# Mutating a nanobody against an Aureimonas DUF6894 protein

The target is a DUF6894 domain-containing protein from Aureimonas sp. Leaf454, possibly just one domain of it.

Target sequence: MPRYFFHVVSTTGTVHDPEGSELADLDAALDEAIENARDAMSRSISRGHDVSRRDAIRICDEGGLVLRVVPYTDAILSDGD

Its site combines strands (including Arg58 and Leu67 to Pro71), helices (including Leu30, Asp31, Ile34 and Asp74) and neighbouring loops.

The binder is a 119-residue nanobody, with binding loops CDR1, CDR2 and CDR3. Both chains are numbered sequentially, without an antibody numbering scheme.

Starting design: QVKLEESGGGLVQAGRSLRLSCAASEHTSSLNMMGWFRQAPGKERESVAVIFSFGDETSYADSVKGRFTISRDNAKKTLYLQMNSLKPEDTAVYYCAAVTKRNIRKESWGQGTQVTVSS

The two are predicted to dock like this:
């Protein structure tokens, strides 16, 4: 299975994913990135903090090619979705 | 469903330059990414260069770093690929691609434009 890396990008820098995850395809990587973003925002709210609106998850392959960037705010569903 | 139309391909001598253009039907504010991909005969389509709306971040394939530059003109809804120091191995059909924010899982593709680099 391909390996994908999920780096967290913010205004202060990037927290790199040193391990990566073996996932079936890009759709699976997008599912994980969306879930990670939602979990991070949920933890911020639970601690009494606002969600990070300038953070994103950068999905990379093993060669370092950036495949998708998922802003945290794009992980939130809009009404009508 | 973004409509994409490539132009600027052709026959060019090795060492020369070529600039590809891609007109998009949607403004960049609705897009997650745009990019250039290429496919040579008998090979799989490969990523060449991409630009993401988040932070205007760019990513290049190793084979084109330092030679190719992706850019866009948001007012004209146009994506560009400046290809310098062209080599015969750059010969391929070049495709413009885009991903909307509303459907990050699906790529929209242009029809492609042929680039042929002669020695």

All structures and effects here are computed rather than measured, and real binding may differ. Each trial mutates the best design so far, called the template, and is compared with it.

## Ser59→Phe and Lys101→Arg

Q: What do Ser59→Phe in CDR2 and Lys101→Arg in CDR3 do?

A: The pair is predicted to be beneficial and becomes the template. Ser59 hydrogen-bonds to the backbone of target Val66. Phenylalanine gives up that bond but packs against both Val66 and target Arg58, while binder Glu57 loses its packing there. Lys101 only grazes target Asp74, whereas arginine forms a salt bridge with it. Either mutation could account for the gain.

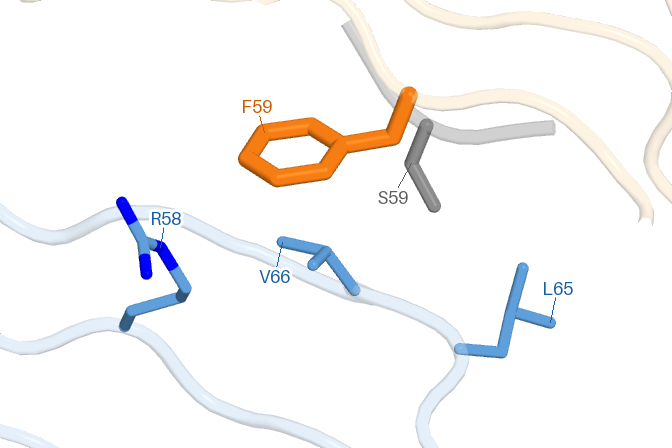
Ser59→Phe beside target Arg58, Leu65 and Val66, with the old side chain gray, the new one orange and target residues blue. Each close-up shows one of several predicted models, with close polar atoms joined by dashes; the text counts only contacts that most of the models share.

## Ser29→Tyr and Phe59→Ser

Q: What follows from Ser29→Tyr in CDR1 with Phe59→Ser?

A: The prediction is strongly deleterious. Position 29 makes no lasting target contact as either residue. Ser59 still touches target Val66, but loses the packing on target Arg58 without regaining its backbone bond. Binder Ser47 also leaves target Leu65. The two mutations' effects cannot be separated.

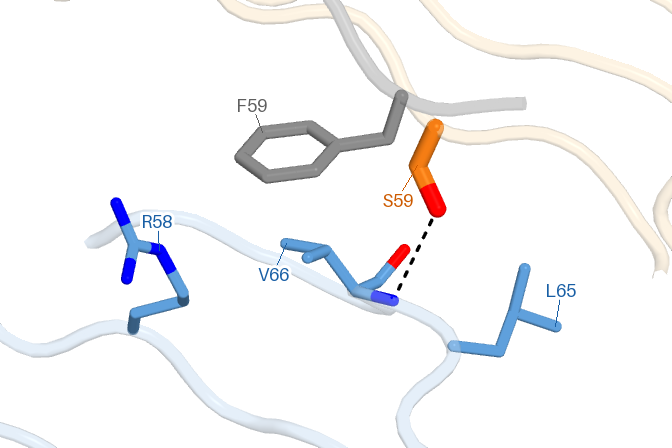
Phe59→Ser with target Arg58, Leu65 and Val66.

## Phe59→Leu and Arg101→Ile

Q: How does the template take Phe59→Leu and Arg101→Ile?

A: These are predicted to be strongly deleterious, and no reliable complex emerges. Isoleucine cannot reproduce arginine's salt bridge to target Asp74, a plausible cause, though leucine may also fit differently against target Arg58 and Val66.

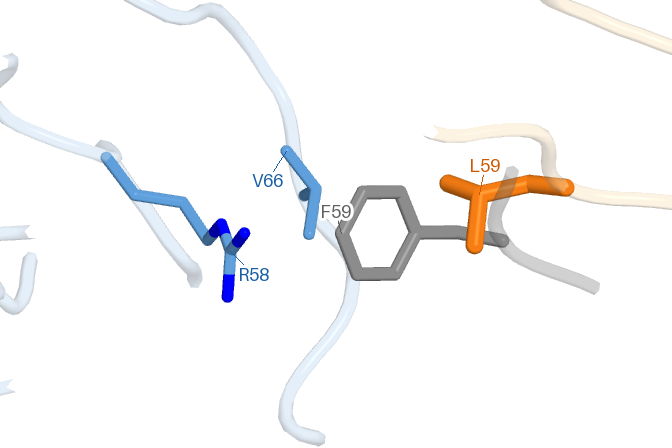
Phe59→Leu near target Arg58 and Val66.

## Glu57→Asp and Arg105→His

Q: What about Glu57→Asp in CDR2 and Arg105→His in CDR3?

A: This trial is predicted to be deleterious. The shorter Asp57 keeps the salt bridge to target Arg58. Histidine stays against target Leu30, but replaces arginine's salt bridges to target Asp27 and Asp31 with packing and a hydrogen bond, respectively. Binder Ile104 also loses its backbone bond to target Arg68. A mostly uncharged ring probably suits this acidic patch less well.

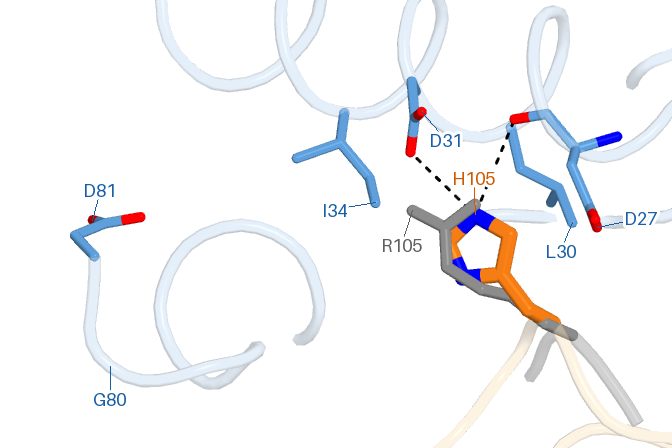
Arg105→His among target Asp27, Leu30, Asp31 and Ile34.

## Asn103→Lys and Ile104→Leu

Q: How do Asn103→Lys and Ile104→Leu in CDR3 fare?

A: Together they are predicted to be deleterious. Asn103 has no stable contact, and lysine merely brushes target Asp81. Ile104 packs against target Leu30 and Val70 and makes a backbone hydrogen bond to target Arg68. Leucine trades these for packing on target Ile34, Asp74 and Ser78, and binder Arg105 loses its bonds to target Asp27. The differently branched side chain may reseat the loop.

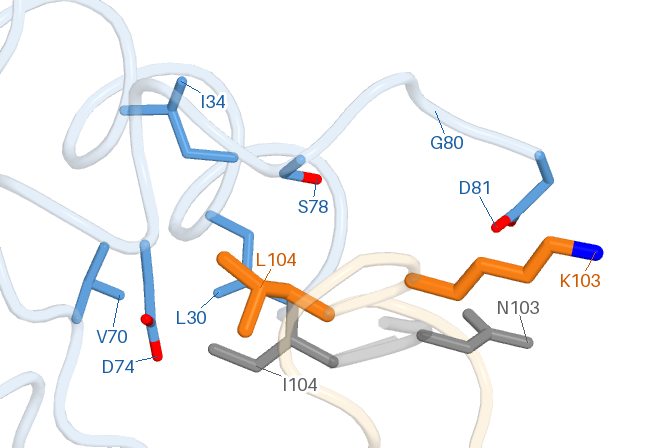
Ile104→Leu and Asn103→Lys with target Leu30, Ile34, Val70, Asp74, Ser78 and Asp81.

## Asn32→Tyr and Phe52→Glu

Q: What comes of Asn32→Tyr in CDR1 and Phe52→Glu in CDR2?

A: A strongly deleterious effect is predicted. Tyr32 gives up asparagine's bond to the backbone of target Val69, instead contacting target Pro71 and hydrogen-bonding to Asp74. Phe52 lies across target Val66 to Val69, while glutamate touches only Val69. Replacing a broad ring with a charge on this largely hydrophobic stretch is probably costly.

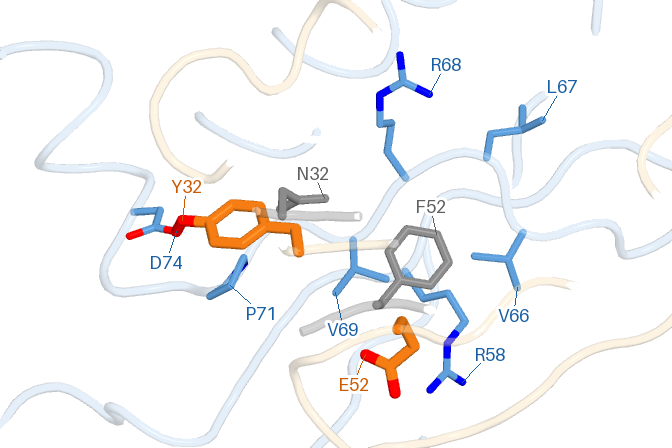
Phe52→Glu and Asn32→Tyr along target Val66 to Val69, Pro71 and Asp74.

## Phe54→Tyr and Arg102→Tyr

Q: What happens with Phe54→Tyr in CDR2 and Arg102→Tyr in CDR3?

A: The combination is predicted to be strongly deleterious. Tyr54 keeps phenylalanine's packing against target Val9, Arg54, Asp55, Ala56, Val69 and Pro71, and adds a hydrogen bond to the backbone of that arginine. Neither residue at 102 holds a target contact. The contacts do not explain the drop.

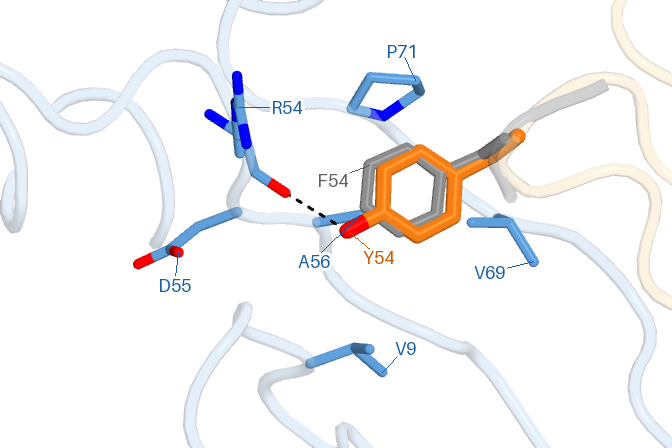
Phe54→Tyr amid target Val9, Arg54, Asp55, Ala56, Val69 and Pro71.

## Phe59→Tyr and Arg105→Val

Q: What is the effect of Phe59→Tyr with Arg105→Val?

A: It is predicted to be strongly deleterious, leaving the binder's placement uncertain. Tyr59 only adds a hydroxyl, whereas the short, neutral Val105 cannot form salt bridges to target Asp27 and Asp31. Valine is the likelier cause, though it is not tested alone.

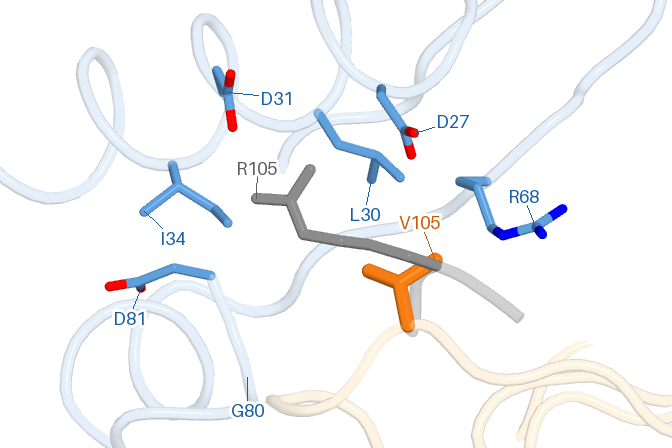
Arg105→Val laid onto the template's pose, near target Asp27, Leu30 and Asp31.

## Arg102→Thr and Arg105→Asp

Q: Where do Arg102→Thr and Arg105→Asp lead?

A: The predicted result is strongly deleterious, with no dependable binding geometry. Two positive charges leave CDR3, although Arg102 has no firm target partner. In the template's arrangement, Asp105 would face target Asp27 and Asp31, presumably turning attraction into repulsion.

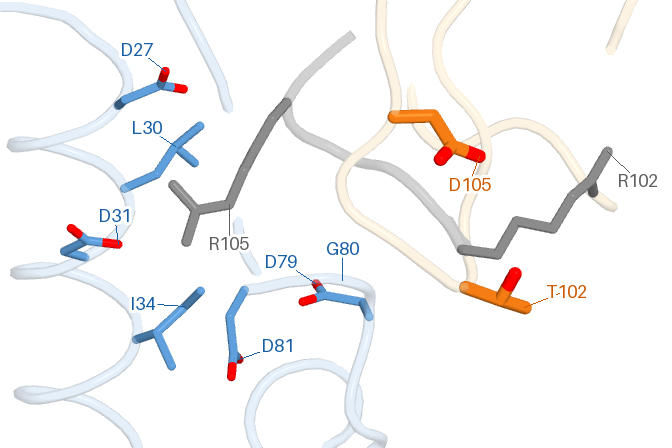
Arg105→Asp and Arg102→Thr laid onto the template's pose, with target Asp27, Asp31, Asp79 and Asp81.

## Arg102→Tyr and Ile104→Asp

Q: And Arg102→Tyr paired with Ile104→Asp?

A: This pair is predicted to be strongly deleterious, and no convincing complex forms. Aspartate would put a charge where isoleucine meets target Leu30 and Val70, and burying a charge is usually costly. Tyr102 may contribute too, since both trials containing it fare badly.

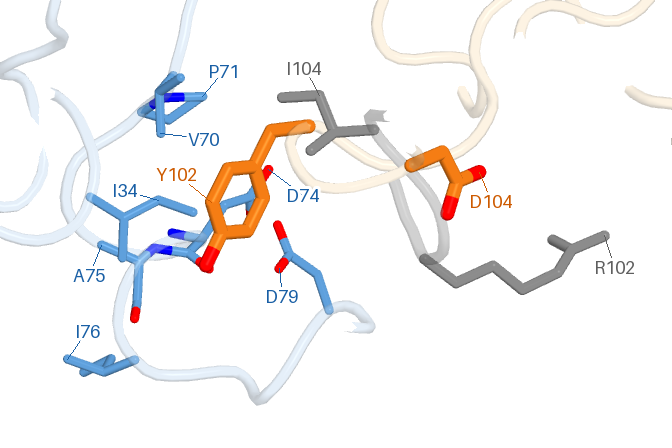
Arg102→Tyr and Ile104→Asp laid onto the template's pose, near target Ile34, Val70, Asp74 and Asp79.

## Ile104→Glu and Arg105→Tyr

Q: How does CDR3 respond to Ile104→Glu and Arg105→Tyr?

A: The change is predicted to be strongly deleterious, and the binder cannot be placed reliably. Glutamate brings a charge to the nonpolar patch at target Leu30 and Val70, while tyrosine removes the charge that pairs with target Asp27 and Asp31. Both could matter.

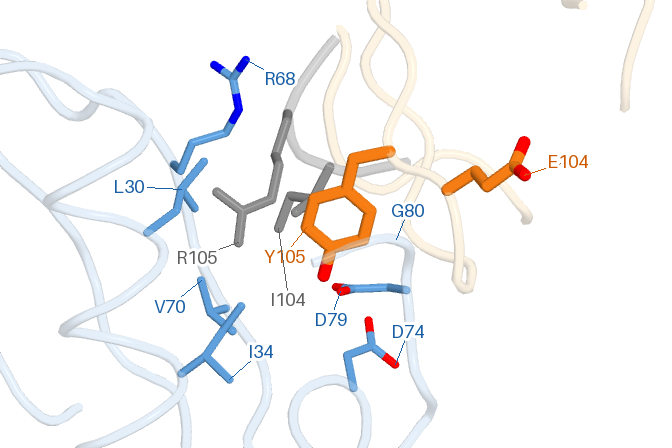
Arg105→Tyr and Ile104→Glu laid onto the template's pose, near target Leu30, Ile34 and Val70.

## Phe59→Ser and Glu107→Tyr

Q: What does Phe59→Ser do alongside Glu107→Tyr in CDR3?

A: The outcome is predicted to be beneficial, and both mutations enter the template. Ser59 loses the packing on target Arg58 but this time regains its backbone bond to target Val66. Tyr107 gives up the salt bridge to target Arg68, only skimming it and target Leu26. Meanwhile binder Asn32 gains hydrogen bonds to target Arg68 and Asp74, and binder Met33 packs against Arg68, though Ile104 leaves target Leu30.

Removing the glutamate may free Arg68 to engage CDR1. Phe59 is evidently dispensable here, which casts suspicion on Ser29→Tyr in the earlier reversion.

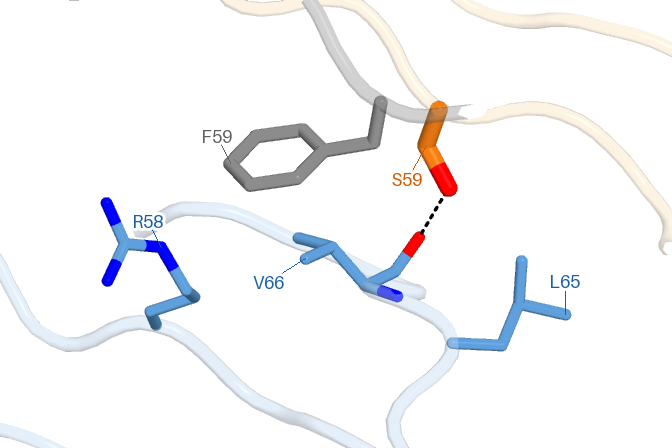
Phe59→Ser beside target Arg58, Leu65 and Val66.

## Phe52→Arg and Arg101→Gly

Q: What results from Phe52→Arg and Arg101→Gly?

A: They are predicted to be strongly deleterious, yielding no trustworthy pose. Arg52 would replace the ring covering target Val66 to Val69 with a positive charge near target Arg58 and Arg68. Glycine removes the side chain that salt-bridges target Asp74 and hydrogen-bonds to Thr73. Either loss might suffice.

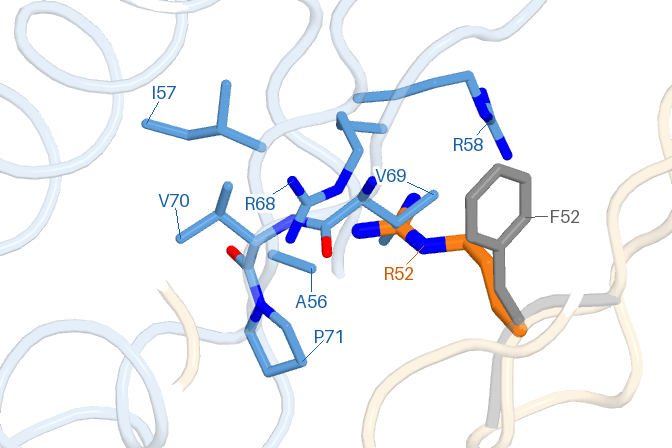
Phe52→Arg laid onto the template's pose, near target Arg58, Arg68 and Val69.

## Arg102→Ile and Tyr107→Arg

Q: How do Arg102→Ile and Tyr107→Arg compare with the template?

A: The prediction for them is deleterious. Arg102 lightly touches target Leu77, Ser78 and Asp79, and isoleucine retains only the first two. Arg107 loses tyrosine's faint contacts, and binder Asn32 loses its bond to target Arg68. A positive charge at 107 may disturb that arginine, or the one at 102 may have helped near Asp79.

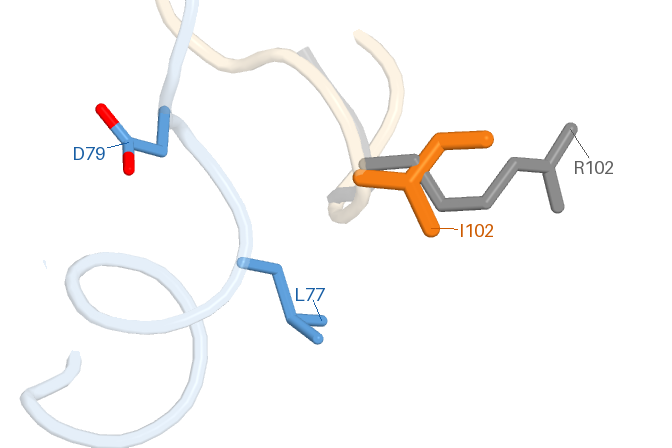
Arg102→Ile near target Leu77 and Asp79.

## Val50→Leu and Gly55→Leu

Q: What do Val50→Leu and Gly55→Leu in CDR2 bring?

A: The two are predicted to be beneficial and are carried forward. Val50 scarcely reaches target Val66, while the longer leucine packs against target Leu67. Binder position 55 has no persistent contact before or after. Added hydrophobic packing is the visible explanation, but an indirect effect of Leu55 remains possible.

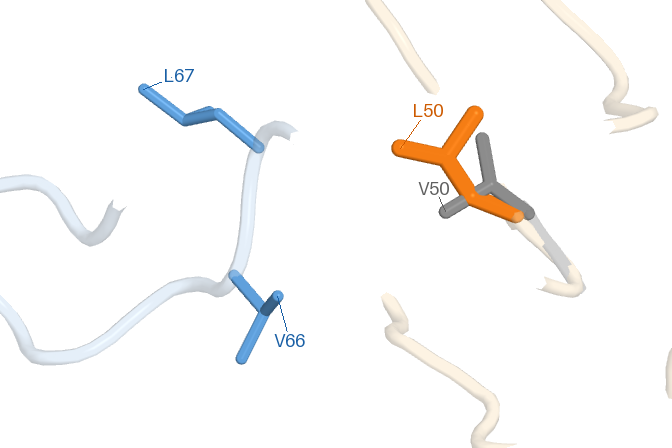
Val50→Leu beside target Val66 and Leu67.

## Leu50→Asn and Arg105→Tyr

Q: What is the result of Leu50→Asn with Arg105→Tyr?

A: It is predicted to be deleterious. Polar Asn50 loses the packing on target Leu67 and only grazes Val66. In this template, Arg105 salt-bridges target Asp31 and Asp81, despite lying near the like-charged target Arg38. Tyrosine keeps the packing on target Leu30 and Ile34 and hydrogen-bonds to Asp31, but forms no salt bridges. Binder Asn32 and Arg101 also lose hydrogen bonds to target Asp74 and Thr73, respectively. Both mutations plausibly contribute.

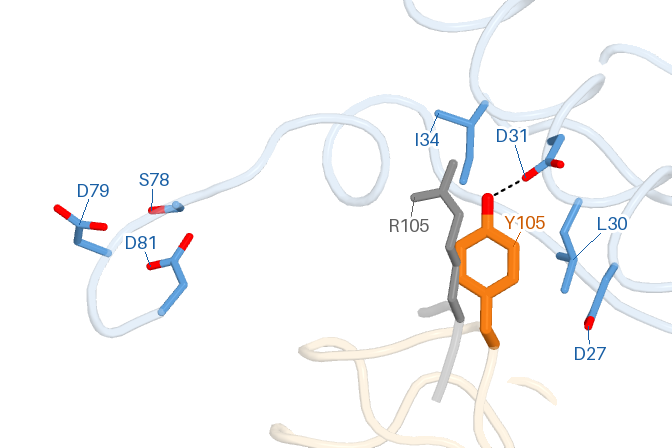
Arg105→Tyr among target Asp27, Leu30, Asp31, Ile34 and Asp81.

## The resulting design

The best design overall is the template made by Val50→Leu and Gly55→Leu, which also carries Lys101→Arg and Glu107→Tyr. It is predicted to be far better than the start, with a confidently modelled interface.

Final design: QVKLEESGGGLVQAGRSLRLSCAASEHTSSLNMMGWFRQAPGKERESVALIFSFLDETSYADSVKGRFTISRDNAKKTLYLQMNSLKPEDTAVYYCAAVTRRNIRKYSWGQGTQVTVSS

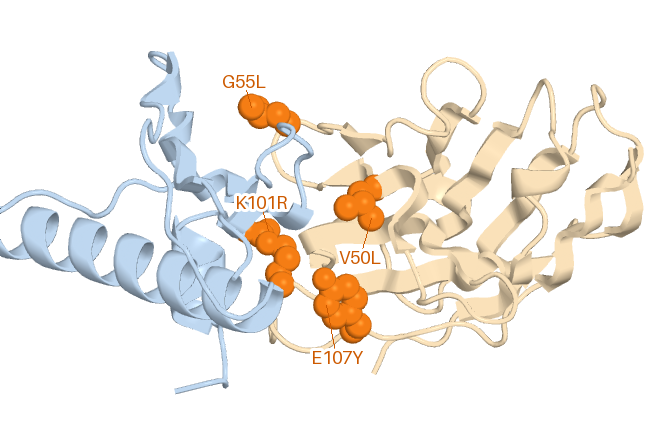
The whole final complex, with the target pale blue, the binder pale orange and side chains that differ from the start as orange spheres.

## What this target wants from a binder

Because the mutations come in pairs, preferences at single positions are inferences. Along the target's strands, the predictions favor hydrophobic binder side chains: Leu50 on target Leu67, Phe52 across target Val66 to Val69, and Phe54 by target Val9, Ala56 and Pro71. Around these, binder Asn32 hydrogen-bonds to target Arg68, Val69 and Asp74, and an acid at binder position 57 pairs with target Arg58. Binder position 59 can take serine or phenylalanine, depending on context.

In CDR3, they favor Ile104 against target Ile34 and Val70, flanked by arginines: Arg101 for target Asp74, and Arg105 for target Asp31 and Asp81. At binder position 107, designs with tyrosine fare better than those with glutamate or arginine.

The predictions argue against charges at binder position 52, acids at 104, and giving up the positive charge at 101 or 105. Arg102 also seems worth keeping despite its faint contacts, since every trial that replaces it is predicted to be deleterious.